# Side-chain requirements for a minibinder against a Rheinheimera antitoxin domain

A binding site that mixes exposed nonpolar side chains with acidic groups and loop backbone poses a problem of balance: a partner must shield the former from water without leaving the latter buried and unpaired. The Antitoxin Xre/MbcA/ParS-like toxin-binding domain-containing protein from Rheinheimera presents such a site to a helical minibinder of 67 residues.

Target sequence: MATTYQTIPCQTMSVKTVSDACAVSTAVFANKRSYLQLVRDGVSGDKVKTLLQWLPELKPVLVIALSISAANISRLYKGTLPSHQAEPVLDMLQLICRAEQLFGTEMARQWLNSPMPALSGDKPIALFDSFVGRKMVADVLQAIEFGDFS

Starting binder sequence: MITPEELKEKIKNLPKKDAIKSINDFISDADELAEKTDGLSSPAFKADMAGIRAAFKNYLEVQAAKQ

Computed backbone of the complex, before any changes:
Amino acid sequence: MATTYQTIPCQTMSVKTVSDACAVSTAVFANKRSYLQLVRDGVSGDKVKTLLQWLPELKPVLVIALSISAANISRLYKGTLPSHQAEPVLDMLQLICRAEQLFGTEMARQWLNSPMPALSGDKPIALFDSFVGRKMVADVLQAIEFGDFS
Amino acid sequence: MITPEELKEKIKNLPKKDAIKSINDFISDADELAEKTDGLSSPAFKADMAGIRAAFKNYLEVQAAKQ
């Protein structure tokens, strides 16, 4: 492929993660107090823009999870998300980061888009539209992570 | 269900989509087995999960060697 359409290029010496692109330290998700404060302070809406650049399939999910129309998503980019929108966006980002830590960035995108029998045939990304759906994905990730945290 | 070593060998030369499918099938099989036996805390389940991570690590190394 001689041309890429703003997809992730093959970068041989550095792999940019979603957490780096969104300017969010993954350590924030491990510290419940810091995570809570980030939700309460709100997050820059450009994180939504960055997520959609990395994972365009997330757009219909965001419509549902944030209770906005597809036409209005880009209006979020310049503002600060209030806590009720920040919480699901940060939750999605946490899950994406956890998948990246397990699989690497490129394989994580494939995994999020691949139907799973353990999820009754749903793609993990399709479950991001609700808290319960994201908990189901979190449980799968936790099962895979289990041996890393002895 | 296949072993973690069999999973590693099965996926190492597959396209990404097919490798992911095989891994997702393995996760489902391991999860089902754990629910029927000693649960998610069992050494067998932990070994299966470690096997998944090792298979992914090996896959990424093989793919990087190809470019």
């Amino acid at each position: 492929m001689a041309t890429t359409y703003q997809t992730i290029p093959c970068q041989t010496m550095s792999v940019k993660t979603v957490s780096d692109a969104c300017a969010v330290s993954t350590a924030v998700f491990a510290n419940k107090r810091s995570y809570l404060q980030l939700v309460r302070d709100g997050v820059s809406g450009d994180k939504v823009k960055t997520l959609l650049q990395w994972l365009p399939e997330l757009k219909p999910v965001l419509v549902i999870a944030l209770s906005i129309s597809a036409a209005n998503i880009s209006r979020l980019y310049k503002g600060t998300l209030p806590s009720h929108q920040a919480e699901p966006v940060l939750d999605m980002l946490q899950l994406i980061c956890r998948a990246e830590q397990l699989f690497g960035t490129e394989m994580a995108r494939q995994w999020l888009n691949s139907p799973m029998p353990a999820l009754s045939g749903d793609k993990p990304i399709a479950l991001f539209d609700s808290f319960v759906g994201r908990k189901m994905v979190a449980d799968v990730l936790q099962a895979i992570e289990f041996g890393d945290f002895s | 269900m296949i072993t973690p070593e069999e999973l590693k060998e099965k996926i190492k030369n597959l396209p990404k989509k097919d490798a992911i499918k095989s891994i997702n099938d393995f996760i489902s099989d391991a999860d089902e087995l754990a629910e029927k036996t000693d649960g998610l805390s069992s050494p067998a389940f932990k070994a299966d999960m470690a096997g998944i991570r090792a298979a992914f690590k090996n896959y990424l190394e093989v793919q990087a060697a190809k470019q």

All structures and binding outcomes here are computed, with no experimental measurement behind them. Mutations always refer to the binder, and each mutant is compared with the parent sequence, meaning the best design up to that point.

## 1. p.Ile27Phe + p.Leu60Val

Ile27, in helix 2, rests against target Met116 and Ile144, while Leu60, in helix 3, grazes target Phe103 and Met107. The predicted effect of this pair is to reduce binding. No reliable pose emerges, so although crowding by the larger ring is plausible, neither mutation can be singled out.

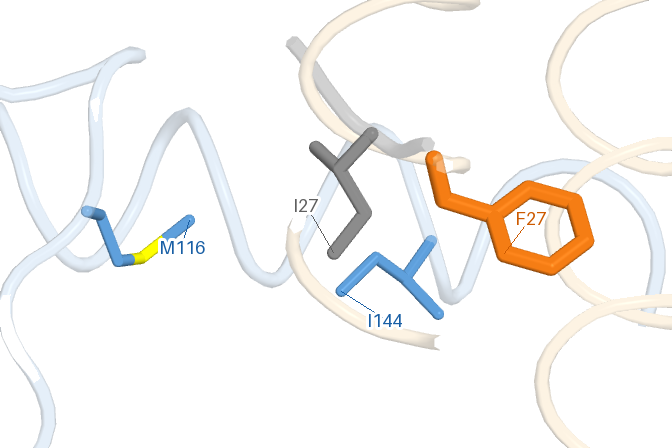
p.Ile27Phe overlaid on the parent pose, with the old side chain gray, the new one orange, and target Met116 and Ile144 blue. The close-ups each come from a single predicted structure, whose polar contacts are dashed; only those that persist from model to model count as bonds in the text.

## 2. p.Phe56Asp

Phe56, in helix 3, lies against target Phe103 and Met107. When aspartate is introduced, predicted binding declines. The mutant cannot be placed with confidence, but a carboxylate is probably costly to bury against these nonpolar residues.

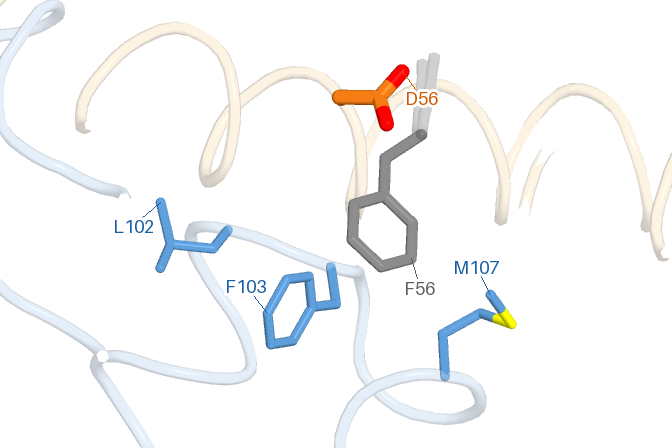
p.Phe56Asp overlaid on the parent pose beside target Leu102, Phe103 and Met107.

## 3. p.Arg53His + p.Phe56Tyr

Arg53, in helix 3, contacts target Ile144, hydrogen-bonds to its backbone and forms a salt bridge with target Asp148; Phe56 meets target Phe103 and Met107. In the modelled complex, this mutant binds less favorably than the parent sequence. Its pose is uncertain, and either the shorter, mostly neutral histidine or the added hydroxyl could be responsible.

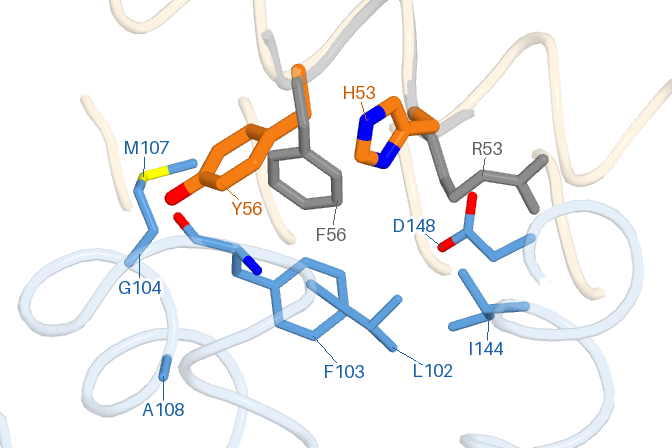
p.Arg53His + p.Phe56Tyr overlaid on the parent pose near target Phe103, Met107, Ile144 and Asp148.

## 4. p.Lys46Tyr

Lys46, in helix 3, leans on target Phe146. Swapping in tyrosine is expected to leave a weaker binder. No dependable geometry is available, although a rigid ring may fit less readily than a flexible chain.

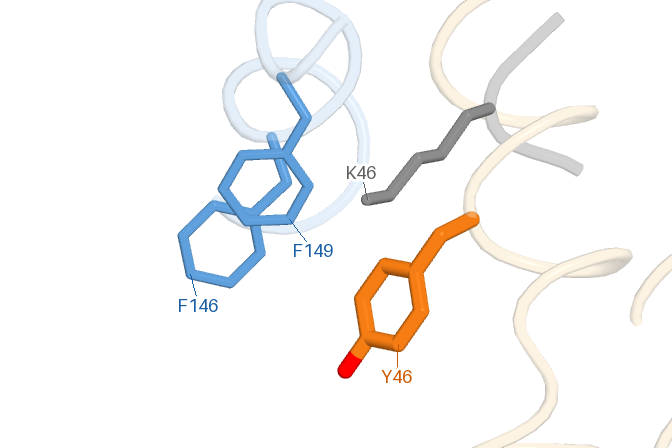
p.Lys46Tyr with target Phe146 and Phe149.

## 5. p.Ser41Leu + p.Phe56Tyr

Ser41, in a binder loop, makes no lasting target contact, whereas Phe56 touches target Phe103 and Met107. Together the mutations reduce predicted binding, and the pose is unresolved. Tyr56 recurs from mutant 3, suggesting an unwelcome hydroxyl, but neither mutant isolates it.

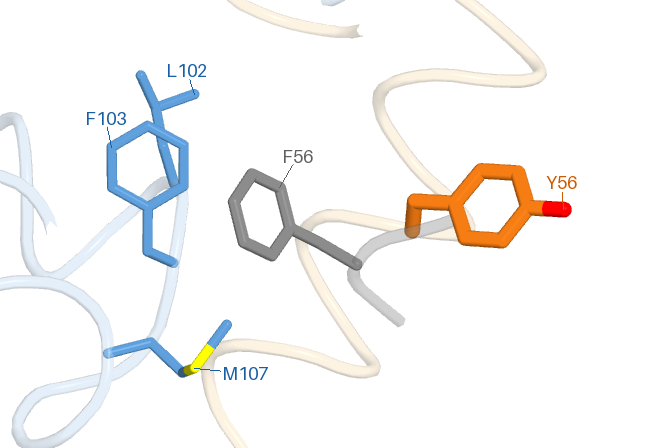
p.Phe56Tyr overlaid on the parent pose beside target Leu102, Phe103 and Met107.

## 6. p.Arg53Lys

Arg53 links helix 3 to the target's Ile144 backbone and Asp148 carboxylate. When lysine replaces it, predicted binding improves, and this mutant becomes the parent sequence. Lys53 settles against target Leu102 and gives up the arginine's polar interactions, so the contacts alone do not explain the gain.

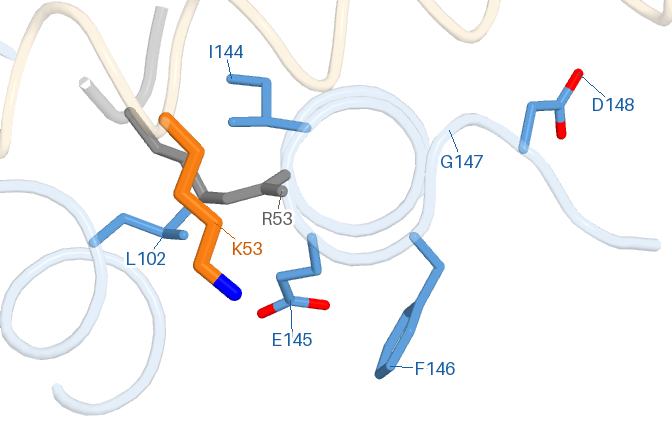
p.Arg53Lys with target Leu102 and Ile144 through Asp148.

## 7. p.Ile20Thr

Ile20, in helix 2, nestles among target Met107, Gln110 and Trp111. In the modelled complex, the threonine mutant binds far less favorably than the parent sequence. It has no trustworthy pose; a smaller, polar residue presumably covers this largely nonpolar patch poorly.

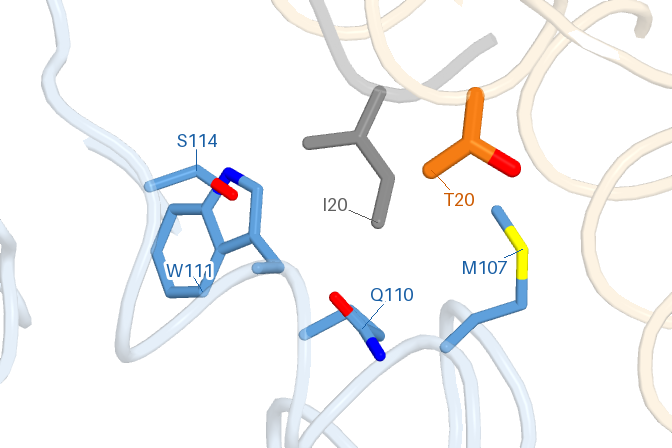
p.Ile20Thr overlaid on the parent pose near target Met107, Gln110 and Trp111.

## 8. p.Ile20Tyr

This mutation puts an aromatic ring where Ile20 meets target Met107, Gln110 and Trp111. The swap is expected to leave a much weaker binder. Again the placement is uncertain, but losses with both larger and smaller residues suggest a closely fitted site.

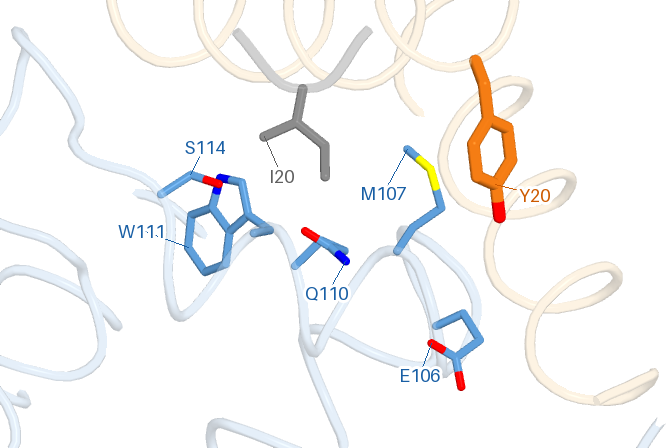
p.Ile20Tyr overlaid on the parent pose near target Glu106, Met107, Gln110 and Trp111.

## 9. p.Ile20Val + p.Ala50Val

Ile20 occupies the same patch beside target Trp111, while Ala50, in helix 3, has no consistent target partner. The predicted effect is a large reduction in binding, with no reliable pose. Lost packing at position 20 or a β-branched residue at position 50 could each contribute.

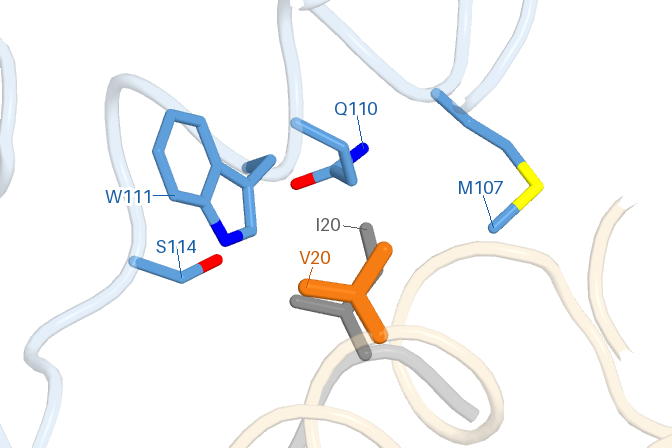
p.Ile20Val with target Met107, Gln110, Trp111 and Ser114.

## 10. p.Ala50Ile

Ala50, which lacks a persistent target contact, now changes alone. When isoleucine is introduced, predicted binding declines sharply. The complex is too uncertain to reveal why, though branching close to the backbone may strain the helix or obstruct its approach.

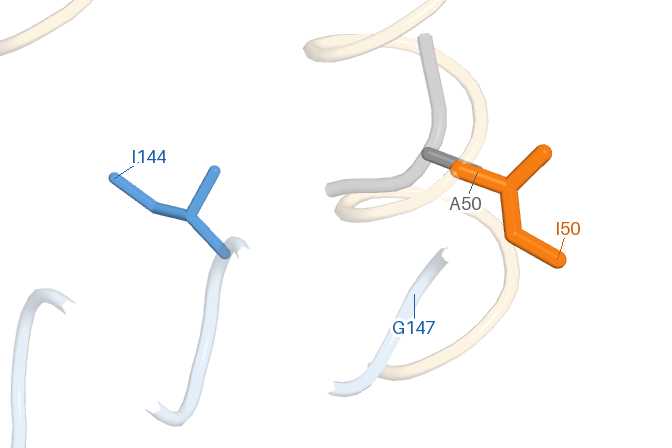
p.Ala50Ile with target Ile144 and Gly147.

## 11. p.Lys16Ile + p.Leu60Arg

Lys16, in helix 2, lies along target Glu106, Met107 and Gln110, forming a salt bridge with the glutamate; Leu60 touches target Phe103. In the modelled complex, this mutant binds far more favorably and becomes the parent sequence.

Ile16 keeps the same neighbors without the salt bridge. Arg60 still contacts target Phe103 and adds hydrogen bonds to the target backbone at Leu102 and Phe103. Isoleucine plausibly suits the nearby methionine, while arginine can satisfy carbonyls exposed at a helix end, but their contributions cannot be separated.

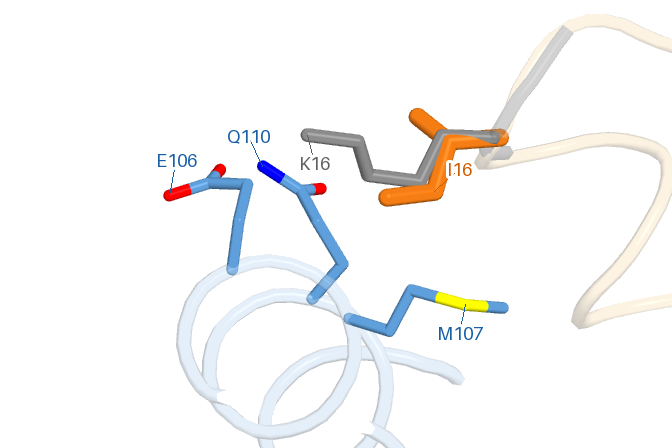
p.Lys16Ile with target Glu106, Met107 and Gln110.

## 12. p.Phe45Leu

Phe45, in helix 3, only brushes target Ala143. Swapping in leucine is expected to leave a much weaker binder. Leu45 skims target Gly147, binder Ile27 gains target Ile144, and binder Ala34 and Met49 reach target Phe149, while binder Ile16 loses target Glu106. Such scattered shifts suggest that the ring supports the arrangement of the binder's helices.

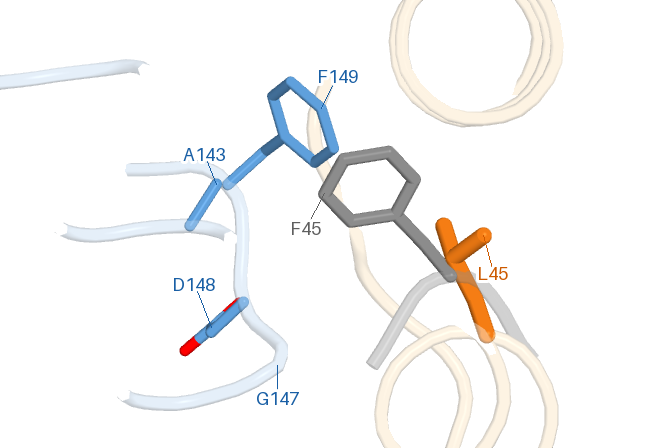
p.Phe45Leu with target Ala143, Gly147, Asp148 and Phe149.

## 13. p.Leu40Met

Leu40 sits in a binder loop without a stable target contact. Methionine does essentially nothing to predicted binding and is not retained. It likewise stays clear of the target, which probably explains the tolerance, although binder Phe45 now rests on target Ala143.

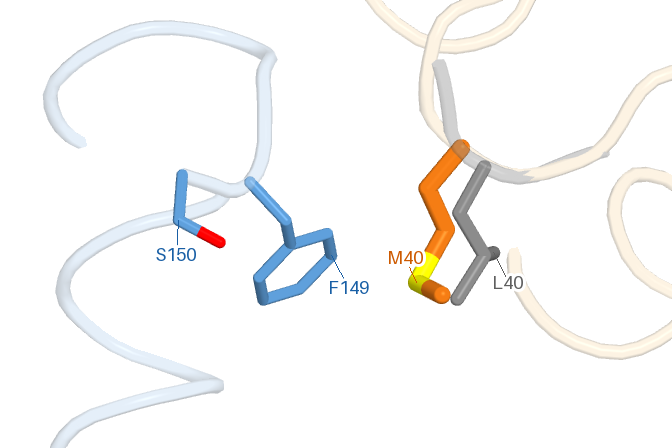
p.Leu40Met with target Phe149 and Ser150.

## 14. p.Phe56Ile

Phe56 still spans target Phe103 and Met107. When isoleucine is introduced, predicted binding improves greatly, and the mutation joins the parent sequence. Ile56 contacts only target Phe103, and binder Arg60 gains a hydrogen bond to the backbone of target Gln101. A compact residue may let helix 3 seat better while remaining, unlike aspartate or tyrosine, wholly nonpolar.

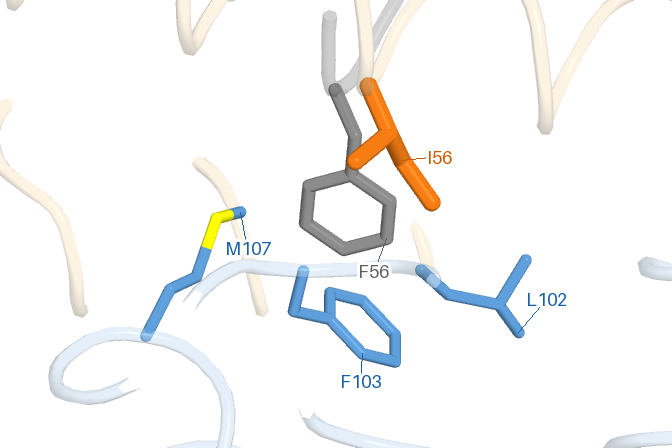
p.Phe56Ile with target Leu102, Phe103 and Met107.

## 15. p.Ala50Leu

In the current parent sequence, Ala50 touches target Asp148. The leucine mutant is modelled to bind about as favorably and is not carried forward. Leu50 meets target Phe146 and Gly147, binder Leu40 and Phe45 gain target Phe149, and binder Lys53 moves from target Leu102 to Ile144.

These gains may be offset as binder Ser28 and Met49 lose target Ala118 and Ile144, respectively. The contrast with isoleucine could reflect leucine's lack of β-branching or the changed parent sequence.

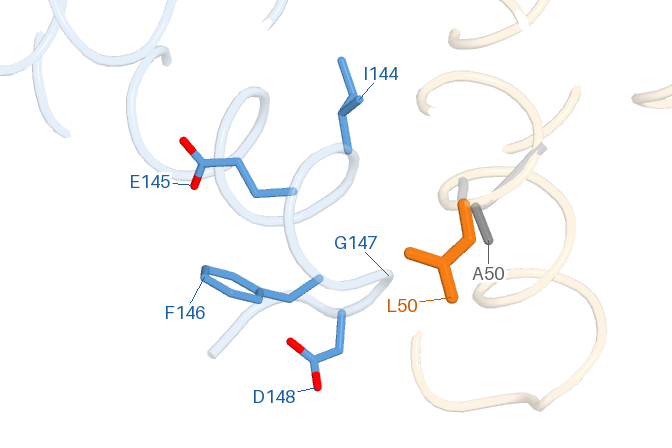
p.Ala50Leu with target Ile144 through Asp148.

## 16. p.Ile52Phe

Ile52, in helix 3, abuts target Ile144. Swapping in phenylalanine is expected to leave a weaker binder. The ring additionally reaches target Phe103, and binder Lys53 leaves target Leu102 to hydrogen-bond with the target's Ile144 backbone and pair with its Asp148. However, binder Met49 loses target Ala143, and binder Arg60 loses its bond to target Gln101. The added bulk may displace helix 3 from a better position.

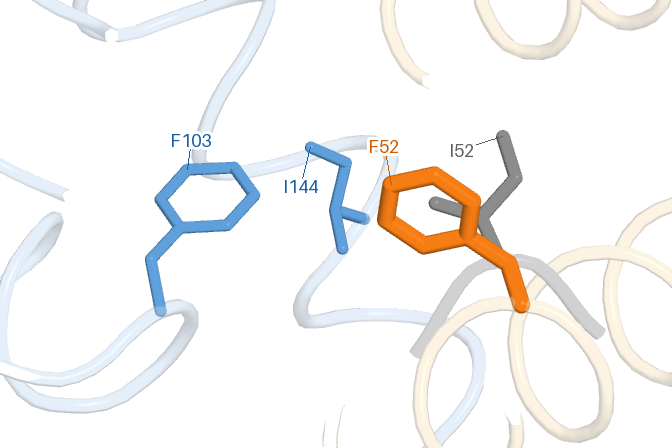
p.Ile52Phe with target Phe103 and Ile144.

## What the target wants from a binder

The best design is mutant 14, carrying p.Lys16Ile + p.Arg53Lys + p.Phe56Ile + p.Leu60Arg. It is predicted to bind far better than the starting sequence, through a confidently modelled interface.

Final sequence: MITPEELKEKIKNLPIKDAIKSINDFISDADELAEKTDGLSSPAFKADMAGIKAAIKNYREVQAAKQ

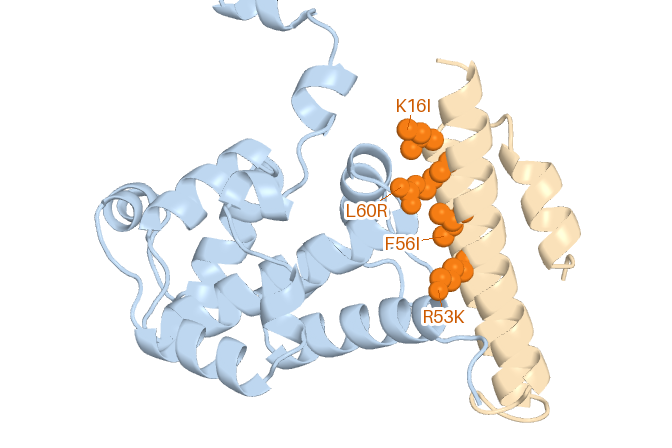
The final complex, with the target pale blue, the binder pale orange and side chains that differ from the start as orange spheres.

On binder helix 2, the predictions favor isoleucine at position 20 against target Met107, Gln110 and Trp111, flanked by aliphatic Ile16 and Ile27. Binder Asn24 hydrogen-bonds to target Trp111, and binder Ser28 meets target Pro117 and Ala118, although neither position is varied.

On helix 3, they favor compact nonpolar residues at positions 52 and 56, facing target Ile144 and Phe103, and lysine at positions 46 and 53. Binder Arg60, favored jointly with Ile16, supplies hydrogen bonds to the target backbone from Gln101 to Phe103. Binder Phe45 appears worth keeping despite its marginal contact.

The predictions disfavor threonine or tyrosine at position 20, polar groups at 56, isoleucine at 50 and aromatic rings at 46 or 52. Overall, they appear to reward fitted nonpolar packing and backbone hydrogen bonds more than salt bridges to this target's acidic residues.